A minibinder against a fungal PPPDE domain

The target was a PPPDE domain-containing protein from an unclassified Pseudogymnoascus, and the sequence used may represent just one domain of it.

Target sequence: MPRLYIAMYEAGTGNYEHWALCLDDGGGVPTIFEVSGEHGTFEKSAVQDEPRNRLRHKRNIAVGEVNERDIPELLKVIDDAKVDNDTTEWNCQDYVIEILERFTRSASLTRTTRSTNGA

Starting binder, a helical minibinder of 74 residues: NLSDLSGFSRKELVSFFREQFPKISSEEAEKVASKFFKKYKELKNDPNATAEDVKDLNLEFFESLKKLRRKYNQ

The site combined a target helix bearing Asp94, Ile97, Leu100, Glu101 and Thr104 with strands bearing Met8, Trp19 and the stretch from Lys58 to Val63. Loops containing Glu17 and Glu89 lay at its edge. In the starting model, the binder's fourth helix ran along the target helix, while its N-terminus and second helix met the strands. All structures and outcomes described here were computed, and none was measured.

Step 1. In simulations of the complex, the F62W variant was predicted to bind about as favorably as the running best, then the starting design. Phe62, on the binder's fourth helix, had rested against the target's Ile6, Trp19 and Leu100. Of these, the larger tryptophan kept only Leu100. The hydrophobic patch seemed to tolerate a bigger ring without rewarding it, and phenylalanine stayed.

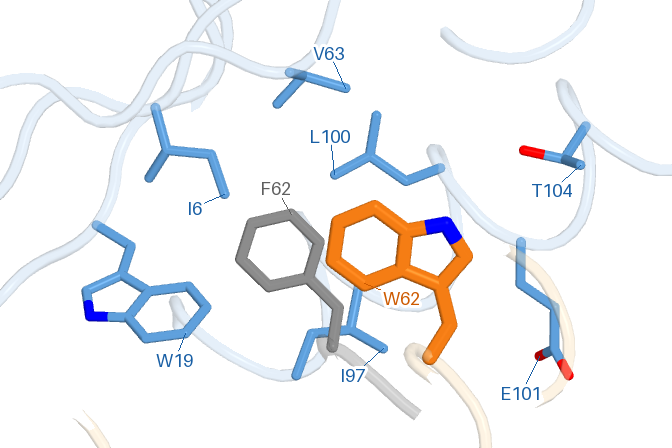
F62W near the target's Ile6, Trp19 and Leu100; in the close-ups, the old side chain is gray, the new one orange and the target's residues blue. In every panel, a dashed line is a polar contact in that particular model; some don't hold up in repeat predictions, and the text doesn't count them.

Step 2. When L59Q was tried, predicted binding dropped. The binder's Leu59, also on the fourth helix, had packed against the target's Thr104, whose methyl group offers a small nonpolar surface. With glutamine, the complex could not be modelled reliably. A polar amide was probably a poor replacement for leucine on this surface, and the substitution was discarded.

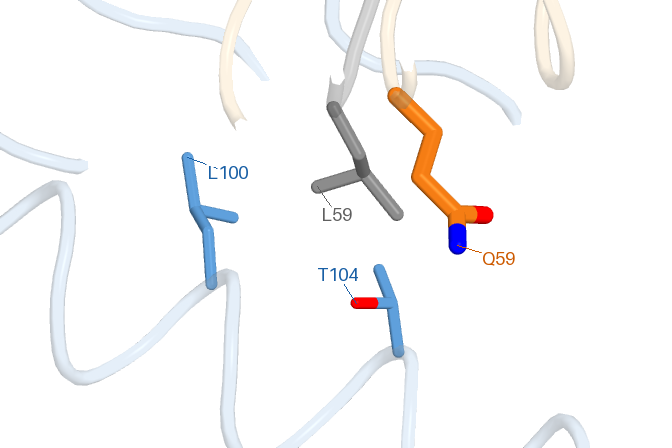
L59Q with the target's Leu100 and Thr104.

Step 3. The binder with E42K was predicted to be comparable to the running best. Position 42 lay on the binder's third helix, and neither glutamate nor lysine made a lasting contact with the target. Reversing a charge away from the interface apparently mattered little, and Glu42 remained.

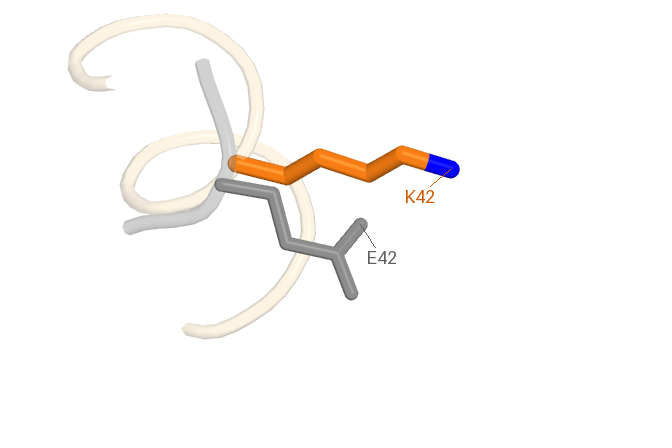
E42K, with no target residue close enough to be drawn.

Step 4. Simulations predicted that the K55R variant would bind about as well as the running best. Lys55, on the binder's fourth helix, sat near the target's Arg111, an unfavorable pairing of positive charges. Arginine preserved both the charge and the proximity, which may explain why nothing was gained. Lysine was retained.

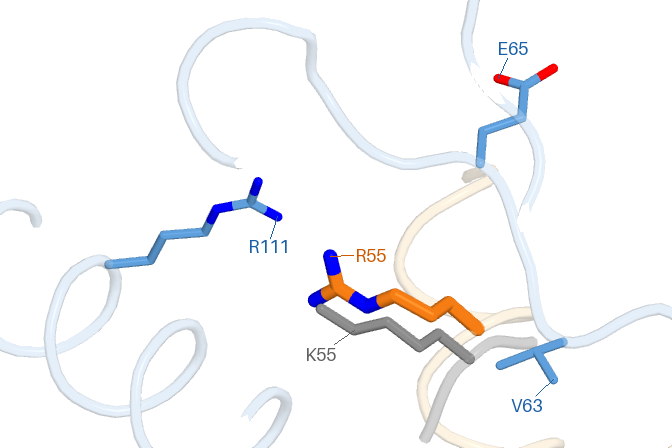
K55R with the target's Val63, Glu65 and Arg111.

Step 5. With S3Y, binding held steady in the model. Ser3, in the binder's first helix, had formed a backbone-to-backbone hydrogen bond with the target's Ala62, whereas tyrosine found no regular partner. The binder's Phe8 also left the target's Ile61, while the binder's Arg70 gained a salt bridge to the target's Asp94. These changes may have offset one another, and the substitution was not adopted.

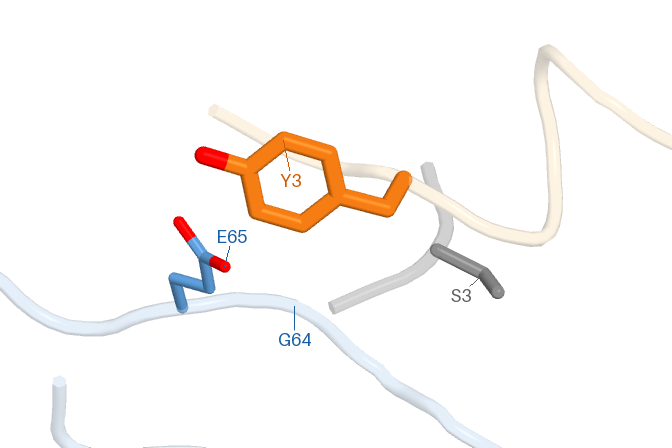
S3Y near the target's Gly64 and Glu65, with the old binder laid onto the new pose.

Step 6. The Q74M binder came out level with the running best in predicted affinity. Glutamine at the binder's C-terminus only grazed the target's Glu89, and methionine did the same. So slight a contact probably gave a nonpolar side chain nothing to exploit, and Gln74 stayed.

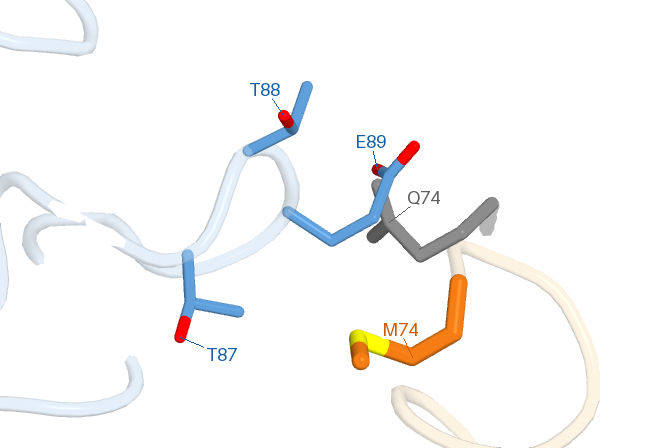
Q74M beside the target's Thr87, Thr88 and Glu89.

Step 7. The variant carrying S3K and E63D was computed to bind about as favorably as the running best. The binder's Lys3 kept the hydrogen bond to the target's Ala62, a backbone interaction that needs no particular side chain. On the binder's fourth helix, Glu63 had packed against the target's Glu101 despite their shared charge. The shorter aspartate lost the packing but remained near that negative charge, so the mismatch was unresolved. Neither substitution was kept.

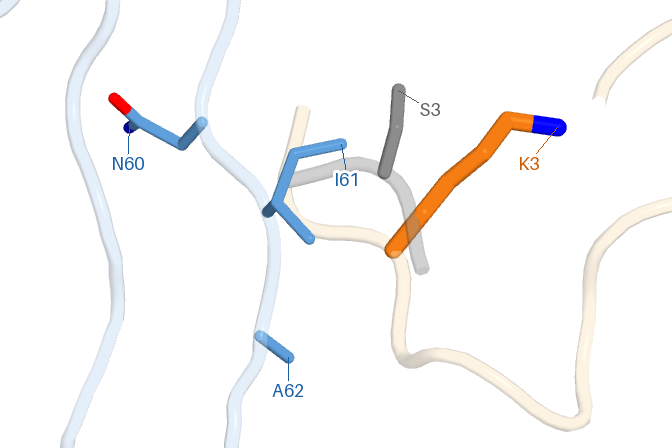
S3K with the target's Asn60, Ile61 and Ala62.

Step 8. L59V and F62I were tried together, and modelled binding fell. The binder's Leu59 had covered the target's Thr104, and its Phe62 the patch of Ile6, Trp19 and Leu100, but the variant had no dependable placement on the target. Both new residues are smaller than those they replaced and branch at the beta carbon, which tends to suit helices less well. Lost reach or a less stable helix could have been responsible, though the blame could not be divided. Both were dropped.

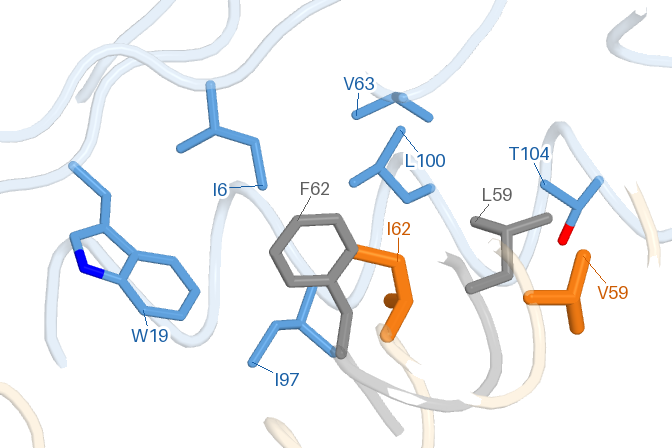
L59V and F62I with the target's Ile6, Trp19, Val63, Ile97, Leu100 and Thr104.

Step 9. The binder with F16N was predicted to be weaker than the running best. Phe16, on the binder's second helix, had lain against the target's Met8, a favorable pairing of an aromatic ring with a sulfur-containing chain. Asparagine left the binding arrangement uncertain. The small polar residue presumably could not replace that packing and may also have unsettled the binder's own core. Phenylalanine remained.

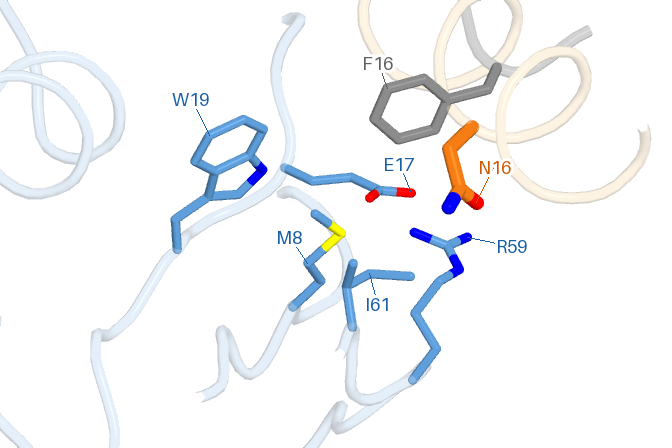
F16N with the target's Met8, Glu17, Trp19, Arg59 and Ile61.

Step 10. In simulations, the R69N variant was predicted to bind far more favorably than the running best. Arg69, on the binder's fourth helix, had formed a salt bridge with the target's Asp94 and a hydrogen bond to the backbone of its Glu89. Asparagine instead hydrogen-bonded to the target's Asn91 and Asp94 and packed against its Gln93. The pose shifted, bringing the binder's Glu19, Gln20 and Lys55 against the target's Lys58, Met8 and Thr104, respectively. The binder's Lys55 also escaped the target's Arg111, although its Leu65 lost touch with the target's Trp19. A short amide, able both to donate and to accept hydrogen bonds, probably fitted this polar cluster better and let the whole helix reseat. This variant became the running best.

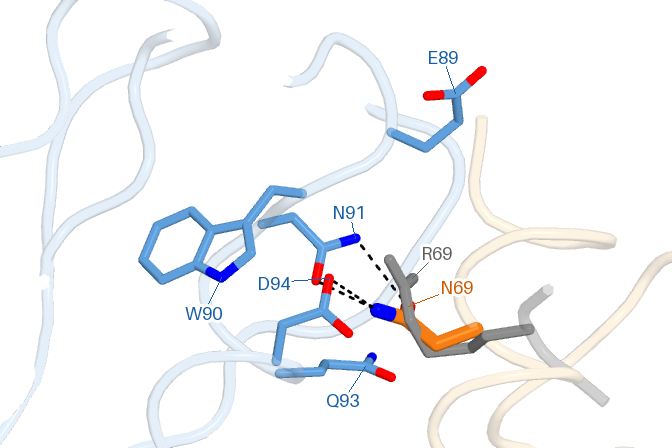
R69N among the target's Glu89, Trp90, Asn91, Gln93 and Asp94.

Step 11. When G7R and F62L were introduced together, predicted binding rose. Position 7, in the binder's first helix, had no stable target contact with either residue. The binder's Phe62 by now lay against the target's Ile97, Leu100 and Glu101, and leucine kept those partners. The pose moved again, and the binder's Glu19 no longer packed on the target's Lys58. Leucine may have fitted the helical surface more easily, or replacing glycine may have steadied the first helix, but the contacts did not single out either. Both substitutions were carried forward.

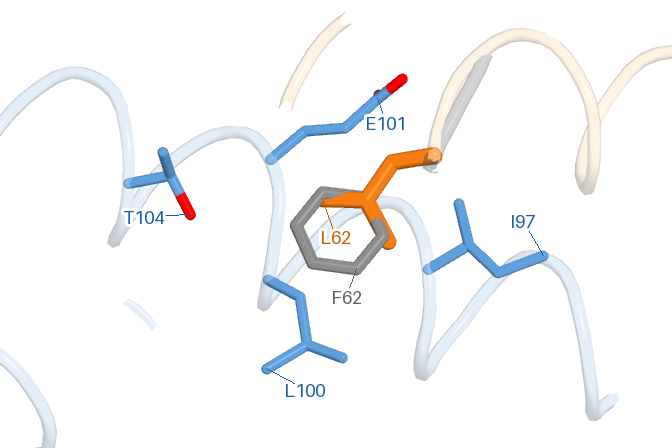
F62L with the target's Ile97, Leu100, Glu101 and Thr104.

Step 12. The binder with L2I and N73Q was predicted to be much weaker than the running best. In a shifted pose, the binder's residue 2 traded a glancing contact with the target's Thr112 for equally faint ones with Val63 and Thr104. Near the binder's other end, Asn73 had packed on the target's Tyr16 and hydrogen-bonded to its Gln93 and, through backbone, its Asn91. Glutamine kept Tyr16 and Gln93 but lost Asn91. The longer side chain may have disturbed this polar cluster, though L2I could also have contributed. Neither was retained.

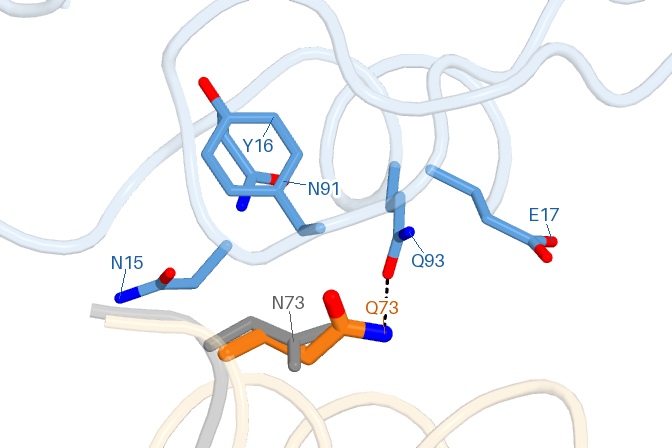
N73Q with the target's Asn15, Tyr16, Glu17, Asn91 and Gln93.

Step 13. Simulations predicted that the variant carrying R7I and E19K would bind far less favorably than the running best. The binder's residue 7 stayed clear of the target. Glu19, on the binder's second helix, had formed a salt bridge with the target's Arg59, and lysine put a positive charge beside that arginine instead. A new salt bridge between the binder's Lys66 and the target's Glu98 did not compensate. The charge reversal was the likelier cause, although it was not tested alone, and the pair was rejected.

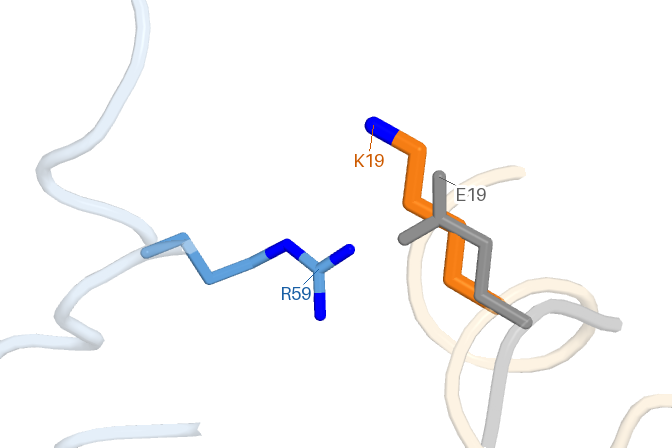
E19K beside the target's Arg59.

Step 14. With L2Q and N69Q, modelled binding dropped sharply. The binder's Gln2 gained a hydrogen bond to the target's Arg3 and packed on its Tyr5 and Asn60. The binder's Gln69 still met the target's Asn91 and Gln93 but lost the hydrogen bond to Asp94. As the pose shifted, other contacts formed, but the binder's Phe16, Gln20 and Lys55 stopped packing on the target's Trp19, Met8 and Thr104, respectively. Together with step 10, this suggested that position 69 needed a short side chain as well as an amide, though L2Q might have shared the blame. Both were set aside.

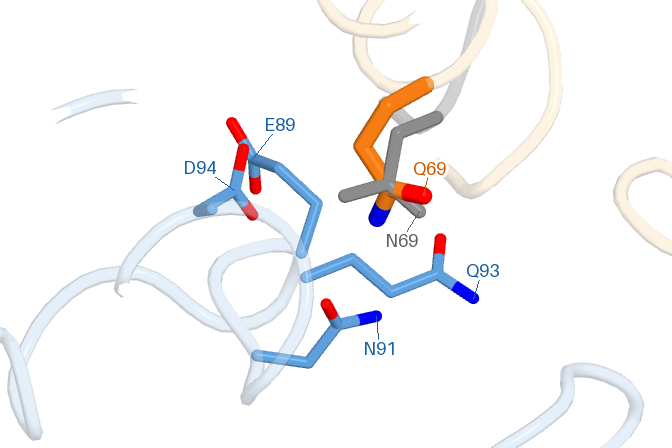
N69Q with the target's Glu89, Asn91, Gln93 and Asp94.

Step 15. The N58T binder was comparable to the running best in predicted strength. Asn58, on the binder's fourth helix, had originally hydrogen-bonded to the backbone of the target's Ala62 and Val63 but no longer had a consistent partner. Threonine just brushed the target's Thr104, and a shift in pose returned the binder's Glu19 to the target's Lys58. The position seemed to contribute little by this stage, and asparagine stayed.

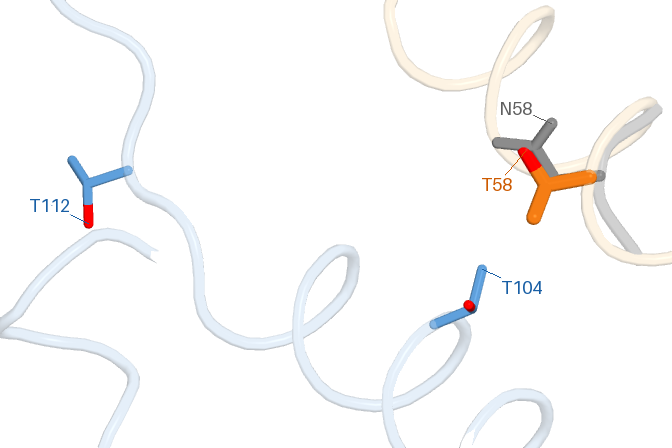
N58T with the target's Thr104 and Thr112.

Step 16. The R7Q variant was computed to bind about as favorably as the running best. Neither side chain at the binder's position 7 engaged the target persistently, although the pose shifted and the binder's Glu19 again packed on the target's Lys58. The gain in step 11 was therefore unlikely to have depended on arginine's charge, but a benefit from removing glycine remained possible. Arg7 was kept.

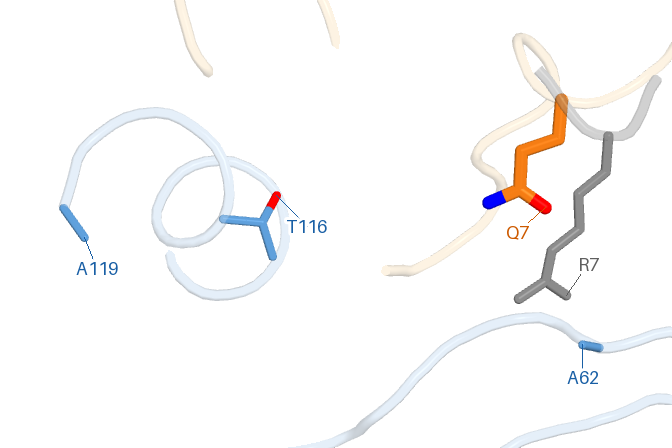
R7Q with the target's Ala62, Thr116 and Ala119.

Step 17. F8Y and F21Q were tried together, and predicted binding fell steeply. Both positions lay in binder loops. Phe8 had packed on the target's Arg114, whereas tyrosine only skimmed its Ile61. Phe21 had lightly touched the target's Gln93, and glutamine made no lasting contact. The binder took up a different pose. Such modest local contacts hardly explained the size of the loss, and the phenylalanines may have helped to hold the binder's shape. Both phenylalanines were left in place.

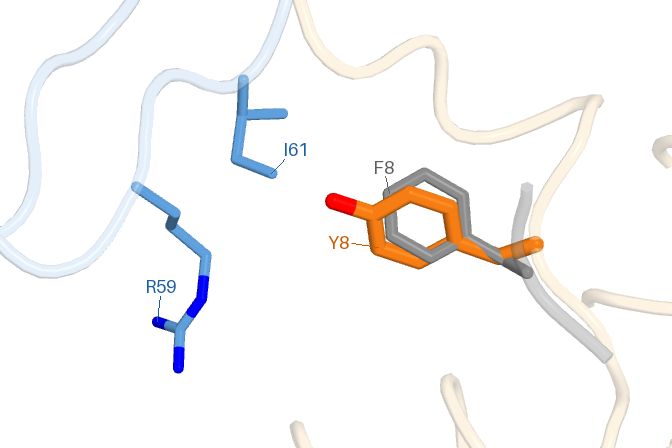
F8Y near the target's Arg59 and Ile61, with the old binder laid onto the new pose.

Step 18. The binder with F8Y and Q20W was predicted to be far weaker than the running best. Tyr8 again lost the contact with the target's Arg114, this time grazing its Ala62. Gln20, on the binder's second helix, had packed on the target's Met8 and Trp19 while hydrogen-bonding to its Glu17 and Trp19. Tryptophan extended the packing to the target's Ile61 but gave up the hydrogen bonds, and in the shifted pose the binder's Phe16 left the target's Trp19. Bulk may have been a poor exchange for polar bonding, but F8Y, shared with step 17, was also suspect. Neither substitution was adopted.

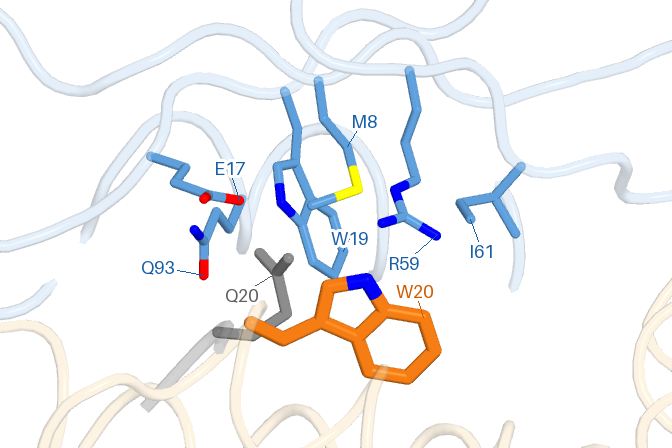
Q20W with the target's Met8, Glu17, Trp19, Arg59, Ile61 and Gln93.

Step 19. In simulations, the N1M variant was predicted to bind more favorably than the running best. The binder's N-terminal asparagine had made no regular contact, while methionine lightly touched the target's Val63, Gly64 and Thr104. The pose shifted, and backbone-to-backbone hydrogen bonds formed from the binder's Leu2 to the target's Val63 and from its Ser3 to the target's Ala62 and Val63. The binder's Phe16 lost its packing on the target's Trp19. Methionine probably helped by settling the terminus along the edge of the target strand, more than through its own packing. It was carried forward.

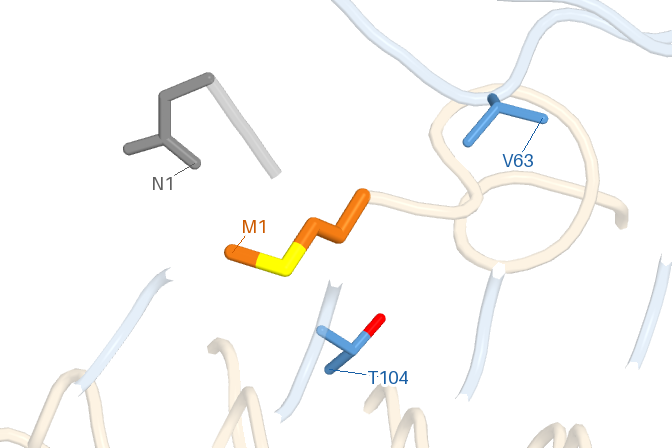
N1M near the target's Val63 and Thr104, with the old binder laid onto the new pose.

The best design overall carried N1M, G7R, F62L and R69N. It was predicted to bind far better than the starting design, and its interface was modelled with confidence.

Final binder: MLSDLSRFSRKELVSFFREQFPKISSEEAEKVASKFFKKYKELKNDPNATAEDVKDLNLEFLESLKKLNRKYNQ

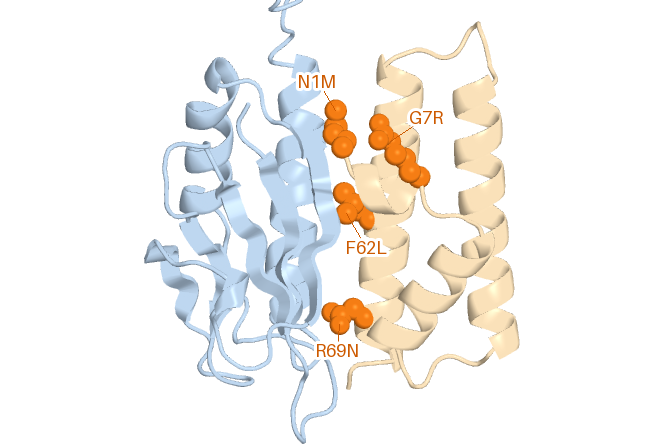
The whole final complex, with the target pale blue, the binder pale orange and the side chains that differ from the start as orange spheres.

On the binder's fourth helix, the predictions favored nonpolar packing next to compact polar groups. Leucine at binder positions 59 and 62 covered the target helix from Ile97 to Arg105, although aromatic rings were also tolerated at 62. The clearest single gain came from asparagine at binder position 69, facing the target's Asn91, Gln93 and Asp94, with the binder's Asn73 nearby against the target's Tyr16 and Gln93. Along the strands, the predictions favored phenylalanine at binder position 16 on the target's Met8, and methionine at position 1, with the adjoining backbone bonded to the target's Ala62 and Val63. They were also consistent with keeping an acid at binder position 19 for the target's Lys58 and Arg59, and glutamine at 20 for the target's Glu17 and Trp19.

The models argued most directly against polar replacements for the binder's Leu59 and Phe16. On the less certain evidence of paired substitutions, they also disfavored beta-branched residues at binder positions 59 and 62 together, longer amides at 69 or 73, a positive charge at 19, tryptophan at 20 and tyrosine at 8.